Researcher: A loop phenylalanine beside two glutamates marks this site on a bacterial DUF2283 domain-containing protein. The target is: MTIEYSKEADAIYVYFKEEFVAKSKEIEDGVVIDFDEKGQLIGIEVLDVSQRFSLSDIVNVNIENLPVEAVSK

The starting antibody Fv is: VH: QVQLVQSGAEVKKPGASVKVSCKASGYNFRIGEIHWVRQAPGQGLEWMGWIRPVIGKTNYTQMFQGRVTMTRDTSISTAYMEVSRLRSDDTAVYYCARTNTSWDEGYGMDVWGKGTTVTVSS VL: QSALTQPPSASGSPGQSVTISCTGTSSNIGNSDLISWYQQHPGKAPKLMIYEVSNRSSGVPDRFSGSKSGNTASLTVSGLQAEDEADYYCSSRANQYTLVFGGGTKLTVL

Predicted complex (target, then binder):
């Protein structure tokens, strides 16, 4: 999983896998979901991040309840 | 109704830079991608790269890495493509085109600008 | 260099059918459906004709059809008309992040 911040766009981009983006759907203003050619989720794009969140809060990422087996790979 | 309007023709000397604009109207500029495609005189289409306007993410073909910069300004629905260190073989028509990645439609460059002629001569 | 190979030319008489091929690899043709066809008349921008292998773009006559078999995609123009004389380009993914065009086919109506 990769999280990218674009200062120029004031946006966060969360990628669960690296694939060619074939489809996108804006599910609400400023929130876009990206899908691959097979319709599988690739990532999520969030606009106006500084207006929605404190940047200091969003740079701190916590993954809770993650199974130990998933992490050890 | 959906339109891409490109800036006018440019004449440049080798070593200079050129920046071409592509103003979109009639759709949500933040959805999909803007692609840049060039065509040298008498030659085929050459894909250069794309920009995803929502976050400004770009991908370029290897040949243009380090020489091309694609940007956008979402407040005026405009994409830009800049080629630096121009050579005579960069003489071409440069097109912008959008992809429609909307779930209800198919993937393809379905709207094109009319092209911007860039001539590089010494 | 194009990773998609098209014949440089094709021809037919009015009313006949002509098929233009686009040969690639399993990664960009065989196992991908992001295949598009573009028509370009002299001095004009390209126009999307076919997307996702076989779907006609809005306003494209049903005499234009697309298909693929193995690592080869095909554009078929039936009922050939004079205005079909143009350059035709296929396009698909080059890799995970990029696209590529075929070298183009000049279609002549005799």
């Amino acid at each position: 999983m990769t999280i990218e911040y674009s200062k120029e766009a004031d946006a966060i981009y969360v990628y669960f896998k690296e694939e060619f983006v074939a489809k996108s759907k804006e599910i609400e203003d400023g929130v876009v979901i990206d899908f691959d050619e097979k319709g599988q989720l690739i990532g999520i794009e969030v606009l106006d991040v500084s207006q929605r969140f404190s940047l200091s809060d969003i740079v701190n990422v916590n993954i809770e309840n993650l199974p130990v087996e998933a992490v050890s790979k | 109704q959906v339109q891409l309007v490109q800036s006018g023709a440019e004449v440049k000397k080798p070593g200079a830079s050129v920046k071409v604009s592509c103003k979109a109207s009639g759709y949500n500029f933040r959805i999909g991608e803007i692609h840049w495609v060039r065509q040298a005189p008498g030659q085929g289409l050459e894909w250069m790269g794309w920009i995803r306007p929502v976050i400004g993410k770009t991908n370029y073909t290897q040949m243009f890495q380090g020489r091309v910069t694609m940007t956008r300004d979402t407040s005026i629905s405009t994409a830009y493509m800049e080629v630096s260190r121009l050579r005579s073989d960069d003489t071409a028509v440069y097109y912008c085109a959008r992809t429609n990645t909307s779930w209800d439609e198919g993937y393809g460059m379905d709207v094109w600008g009319k092209g911007t002629t860039v001539t590089v001569s010494s | 260099q194009s990773a998609l190979t098209q014949p440089p030319s094709a021809s037919g008489s009015p009313g006949q059918s002509v098929t233009i091929s686009c040969t690639g690899t399993s990664s960009n043709i065989g196992n991908s459906d992001l295949i598009s066809w573009y028509q370009q008349h002299p001095g004009k921008a390209p126009k999307l004709m076919i997307y996702e292998v076989s779907n006609r773009s809005s306003g494209v006559p049903d005499r234009f059809s697309g298909s693929k078999s193995g690592n080869t995609a095909s554009l078929t123009v039936s009922g050939l008309q004079a205005e079909d004389e143009a350059d035709y380009y296929c396009s698909s993914r080059a890799n995970q992040y990029t696209l590529v065009f075929g070298g183009g086919t000049k279609l002549t109506v005799l």

Modeller: Every structure and binding outcome here is predicted rather than measured. Numbering is sequential along each chain. Antibody residues carry VH or VL; unprefixed residues are the target's.

Researcher: VH Val54 touches Leu47, and VL Tyr97 hydrogen-bonds to Glu18. Does VH V54I with VL Y97T retain, exceed or fall short of the starting binding?

Modeller: It retains the predicted binding. VH Ile54 adds Ala11 and Glu45, while VL Thr97 touches Glu18 without the hydrogen bond, so gains and losses may cancel. The start remains the parent sequence, which changes only when a variant beats it.

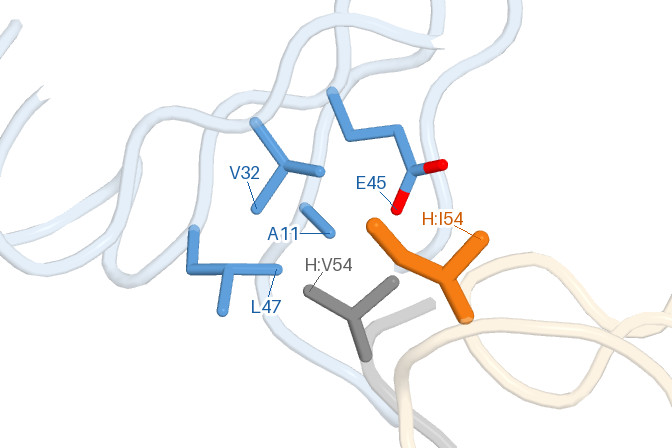
VH V54I is shown near Ala11, Glu45 and Leu47, with the old side chain gray, the new orange and target residues blue. The close-ups each come from a single predicted structure, whose polar contacts are dashed; a bond that most other predictions lack is treated as absent in the text.

Researcher: VH Ile31 touches Glu26, VH Lys57 pairs with Glu4, and VL Gln96 bonds backbone-to-backbone with Phe20. How do VH I31Q, VH K57N and VL Q96F alter recognition?

Modeller: Predicted recognition worsens. No reliable bound structure emerges, leaving the cause open.

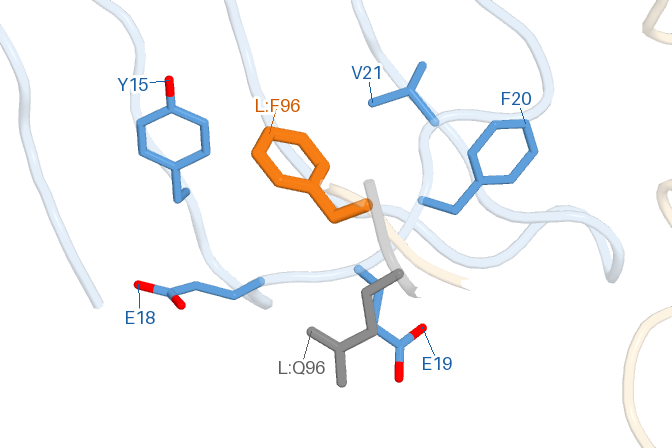
VL Q96F appears beside Glu19 and Phe20.

Researcher: VH Ile55 contacts Ala11 and Tyr13, VH Thr101 lies along Ala22 to Ser24, and VH Tyr107 covers Phe20 and Ala22. Do VH I55H, VH T101W and VH Y107W do anything to binding?

Modeller: Yes, they weaken it in the prediction, and placement becomes uncertain. Two tryptophans may crowd the target strand.

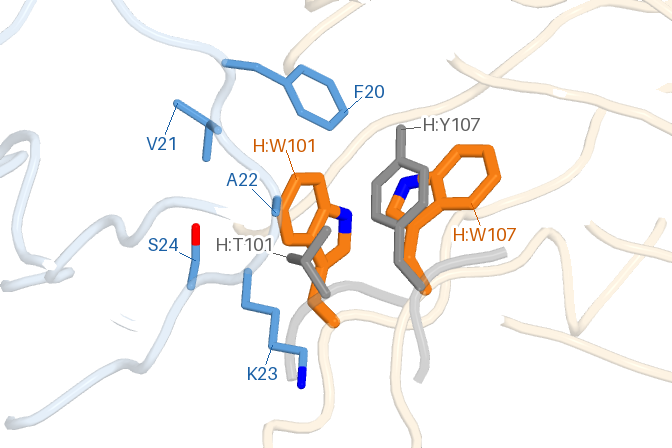
VH T101W and VH Y107W are drawn with Phe20 through Ser24.

Researcher: VH Ser102 grazes Lys23 and Ser24. Help me understand VH S102D combined with VH Y107F at Phe20 and Ala22, and VL Y97T at Glu18.

Modeller: Predicted recognition improves, and all three enter the parent sequence. VH Phe107 keeps both contacts, while VH Asp102 and VL Thr97 only brush the target. Elsewhere, VH Arg30 gains a bond to Ala9's backbone. The nonpolar patch may prefer a ring without a hydroxyl, but no replacement is isolated.

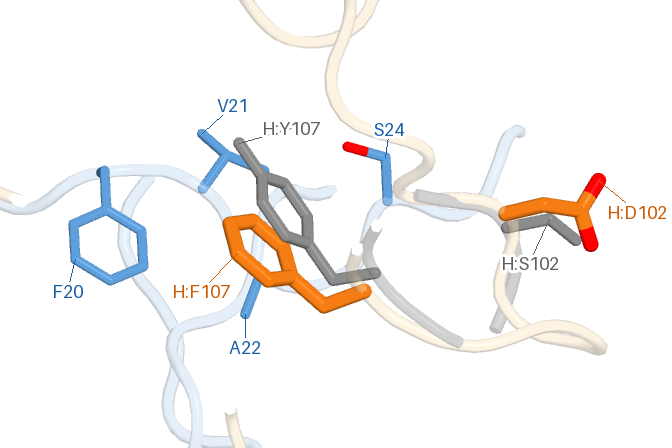
VH Y107F and VH S102D appear with Phe20, Ala22 and Ser24.

Researcher: VH Phe107 and VL Arg93 contact Phe20, and VL Ser32 and VL Arg93 bond to Glu37. I need binding at least equal to the parent sequence's. Do VH F107P, VL S32N and VL R93G deliver?

Modeller: No, predicted binding falls far short, with no dependable arrangement. Losing both an aromatic ring and a salt bridge plausibly explains it.

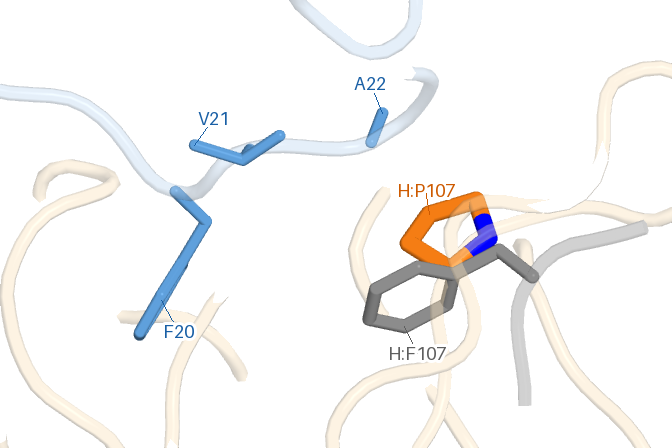
VH F107P is shown with Phe20, Val21 and Ala22.

Researcher: VH Thr101 contacts Val21 through Ser24, and VL Gln96 contacts Glu19 and Phe20. True or false: VH T101S with VL Q96D binds less well.

Modeller: True, as modelled. VH Ser101 loses Val21, Ala22 and the side-chain bond to Ser24, probably for want of threonine's methyl. VL Asp96 puts negative charge near Glu19.

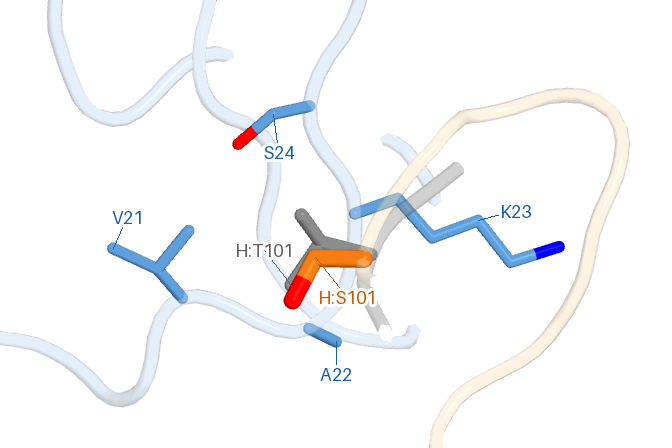
VH T101S appears along Val21 through Ser24.

Researcher: VH Phe107 covers Phe20 and Ala22, VL Asn28 lacks a steady partner, and VL Asp33's backbone bonds to Glu37. Do VH F107Y, VL N28D and VL D33N retain, exceed or fall short of current binding?

Modeller: They fall short in the prediction, without a trustworthy structure to explain why. The starting design accommodates that tyrosine, so it may not be responsible.

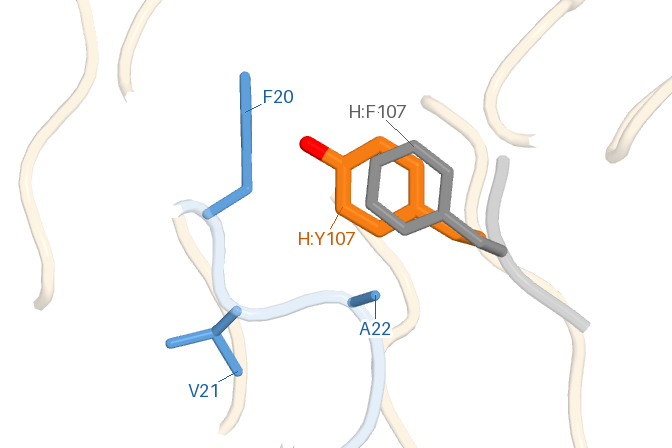
VH F107Y is drawn beside Phe20 and Ala22.

Researcher: VH Arg52 bonds to Tyr13 and Glu19's backbone, VH Val54 touches Tyr13 and Glu45, and VH Asn100 grazes Ala22. How do VH R52L, VH V54L and VH N100F alter recognition?

Modeller: Predicted recognition worsens sharply, and the complex is poorly defined. Leucine cannot supply arginine's hydrogen bonds, a likely contributor.

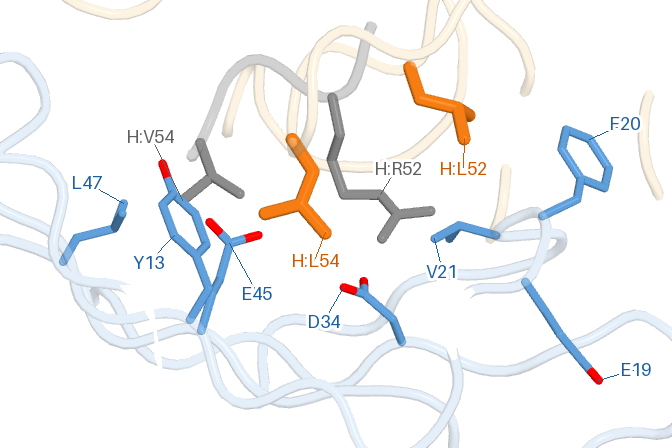
VH V54L and VH R52L appear with Tyr13, Glu19 and Glu45.

Researcher: VH Glu105's backbone bonds to Lys23, and VL Leu34 rests against Phe20 and Glu37. Does VH E105D with VL L34F do anything?

Modeller: Yes, it weakens predicted binding. No clear placement emerges, so crowding by the new ring is only a guess.

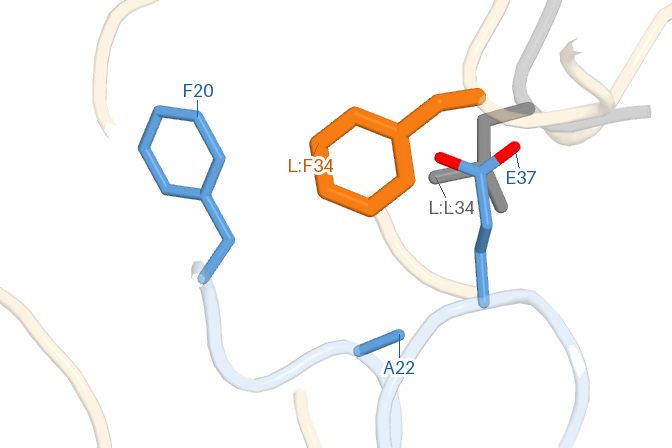
VL L34F is shown near Phe20 and Glu37.

Researcher: VH Arg52 holds Tyr13, Glu19 and Val21, VH Lys57 now pairs with Glu18, and VH Thr99 has no stable contact. What is the effect of VH R52K, VH K57L and VH T99L?

Modeller: Predicted recognition improves greatly, and all three join the parent sequence. VH Lys52 keeps the bond to Glu19's backbone, VH Leu57 lies against Tyr15 and Glu18, and VH Leu99 skims Val21. VH Trp50 also gains Glu18 and Glu19. Better packing may outweigh the lost salt bridge, though the credit cannot be divided.

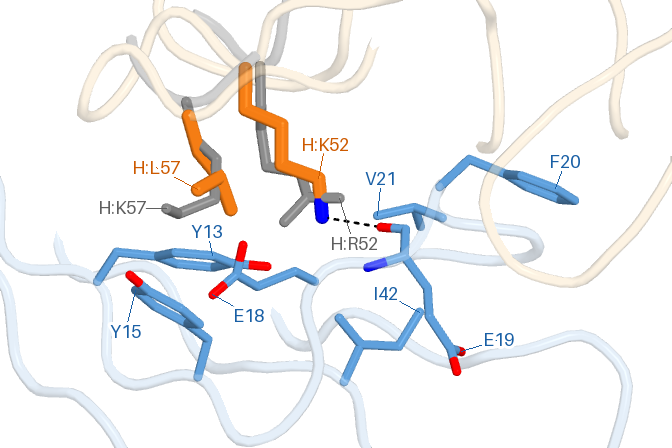
VH R52K and VH K57L appear with Tyr13, Tyr15, Glu18 and Glu19.

Researcher: VH Trp50 spans Glu18 to Phe20, and VL Ser32 bonds to Glu37. I need to match the parent sequence. Does VH W50M with VL S32N clear that bar?

Modeller: No, computed binding falls far short, with no reliable docking. Methionine probably cannot replace the broad ring, but VL S32N also features in an earlier steep decline.

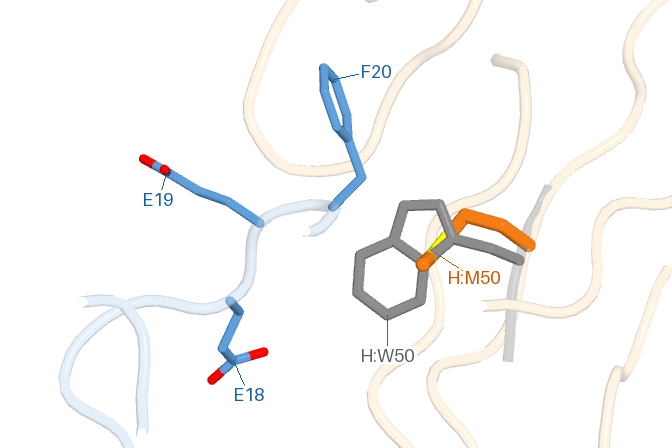
VH W50M is overlaid on the earlier design's pose beside Glu18, Glu19 and Phe20.

Researcher: VH Gly32 grazes Glu45, VL Leu34 contacts Phe20, Ala22 and Glu37, and VL Thr97 touches Glu19. True or false: VH G32L, VL L34T and VL T97S reduce binding.

Modeller: False; predicted binding is about equal, so the parent sequence stays. VH Leu32 brushes Ser24, VL Thr34 keeps only Glu37 but adds a backbone bond to it, and VL Ser97 bonds to Glu18's backbone. Polar gains may offset lost packing.

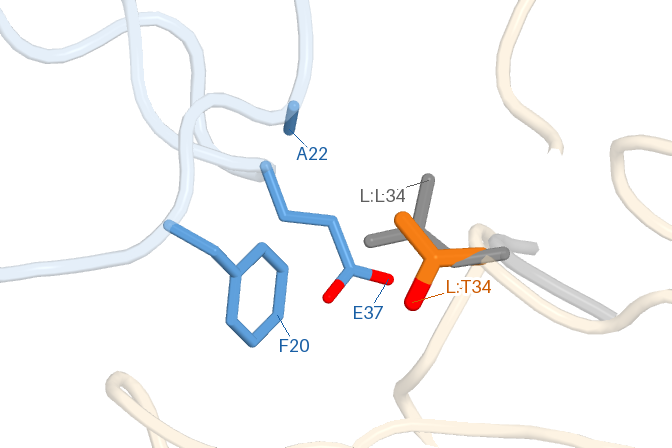
VL L34T is drawn with Phe20, Ala22 and Glu37.

Researcher: VH Val54 now touches only Tyr13, and VL Thr98 skims Phe20. Does VH V54I with VL T98S retain, exceed or fall short of current binding?

Modeller: It exceeds it in the prediction and becomes the parent sequence. VH Ile54 reaches Ala11, Tyr13, Glu45 and Leu47, VH Lys52 gains a bond to Tyr13, and VL Ser98 stays peripheral. The extra carbon probably fills space against the strands, though the earlier neutral variant with VH V54I suggests context matters.

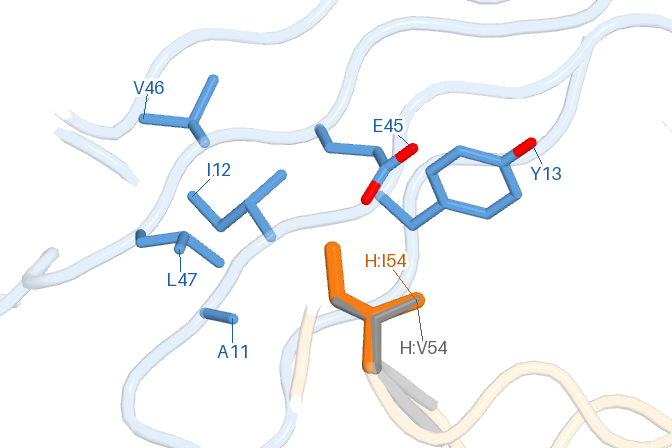
VH V54I appears among Ala11, Tyr13, Glu45 and Leu47.

Researcher: VH Arg30 contacts Ala9 and Leu47 and pairs with Asp48, while VH Asp102 grazes Ser24. How do VH R30K and VH D102Q alter recognition?

Modeller: Modelled recognition worsens. VH Lys30 keeps Ala9 and Leu47 but loses the salt bridge, perhaps through shorter reach. VH Gln102 remains marginal.

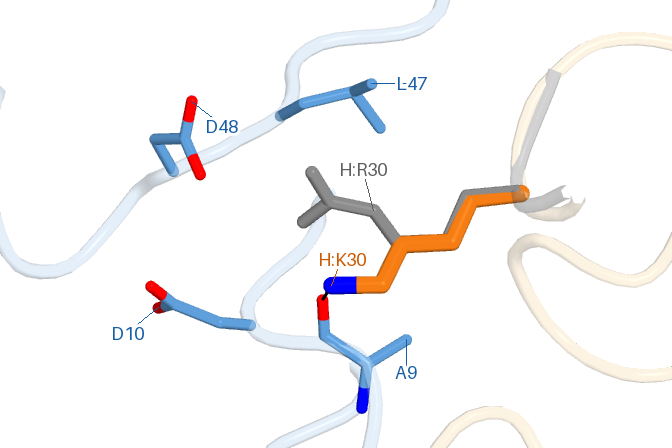
VH R30K is shown with Ala9, Leu47 and Asp48.

Researcher: VH Lys52 bonds to Tyr13 and Glu19's backbone, and VH Leu57 contacts Tyr15 and Glu18. Does VH K52L with VH L57R do anything?

Modeller: Yes, it greatly weakens predicted binding. VH Leu52 loses both bonds, VH Arg57 loses Tyr15, and VH Trp50 loses both glutamates. Both variants with VH Leu52 fare badly, suggesting a hydrogen-bond donor belongs there.

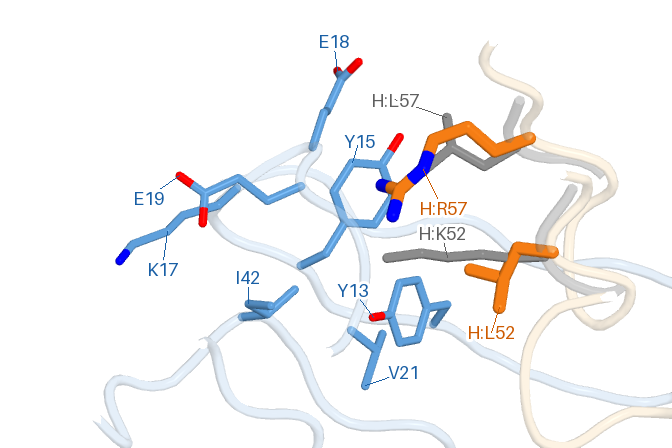
VH L57R and VH K52L appear near Tyr13, Tyr15, Glu18 and Glu19.

Researcher: VH Asn28 grazes Leu47, VL Asn31 grazes Glu37, and VL Arg93 touches Phe20 and pairs with Glu37. Help me understand VH N28G, VL N31D and VL R93E.

Modeller: Predicted recognition suffers. The first two make little or no contact. VL Glu93 keeps Phe20 but faces Glu37 with like charge, probably turning attraction into repulsion.

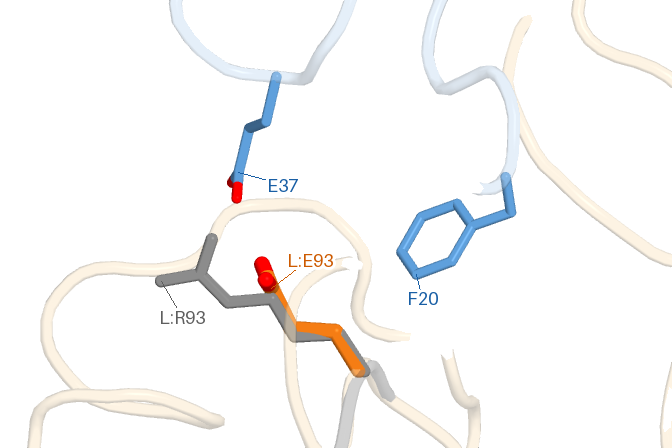
VL R93E is drawn with Phe20 and Glu37.

Researcher: VH Glu33 touches Phe20 and bonds to Val21's backbone, VH Phe107 covers Phe20 and Ala22, and VL Thr97 touches Glu19. Do VH E33L, VH F107I and VL T97M at least match the parent sequence?

Modeller: No, predicted binding falls short. VL Met97 adds Glu18, but both VH replacements lose Phe20 and the Val21 bond disappears, which likely costs more. VH Arg30 also shifts from Asp48 to Glu26 and Asp29.

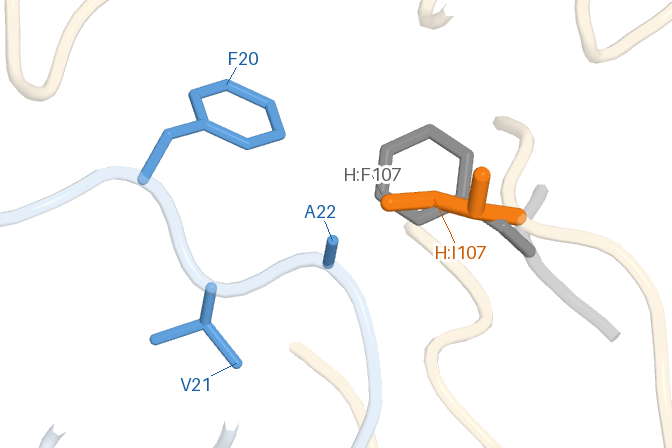
VH F107I appears beside Phe20, Val21 and Ala22.

Researcher: Which design is best overall?

Modeller: The one carrying VH R52K, V54I, K57L, T99L, S102D and Y107F, plus VL Y97T and T98S. It is predicted to bind far better than the start: VH: QVQLVQSGAEVKKPGASVKVSCKASGYNFRIGEIHWVRQAPGQGLEWMGWIKPIIGLTNYTQMFQGRVTMTRDTSISTAYMEVSRLRSDDTAVYYCARLNTDWDEGFGMDVWGKGTTVTVSS VL: QSALTQPPSASGSPGQSVTISCTGTSSNIGNSDLISWYQQHPGKAPKLMIYEVSNRSSGVPDRFSGSKSGNTASLTVSGLQAEDEADYYCSSRANQTSLVFGGGTKLTVL

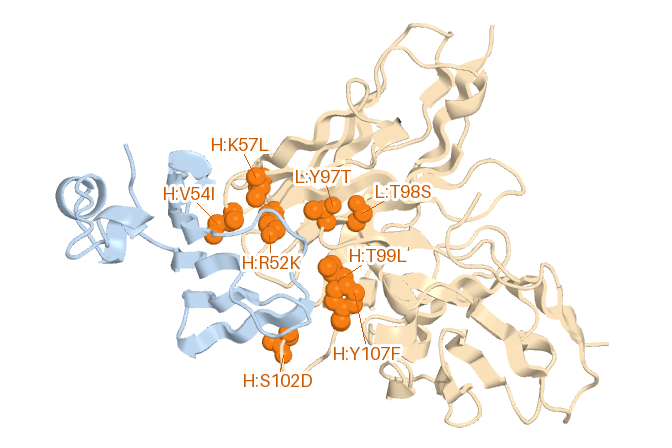
The final complex shows the target pale blue, the binder pale orange and the changed side chains as orange spheres.

Researcher: What does this target want from a binder?

Modeller: The predictions favor surrounding Phe20 with aromatic VH Trp50 and VH Phe107, and meeting the surface around Tyr13, Tyr15 and Leu47 with aliphatic VH Ile54, VH Ile55 and VH Leu57. They favor hydrogen bonds from VH Lys52 to Tyr13 and Glu19, VH Glu33 to Val21, VH Thr101 to Ser24 and VL Ser32 to Glu37, plus salt bridges from VH Arg30 to Asp48 and VL Arg93 to Glu37.

Because replacements come in groups, individual preferences remain inferences. The predictions argue against new acids facing Glu19 or Glu37, leucine at VH 52, shrinking or greatly enlarging VH Thr101, and removing the rings around Phe20.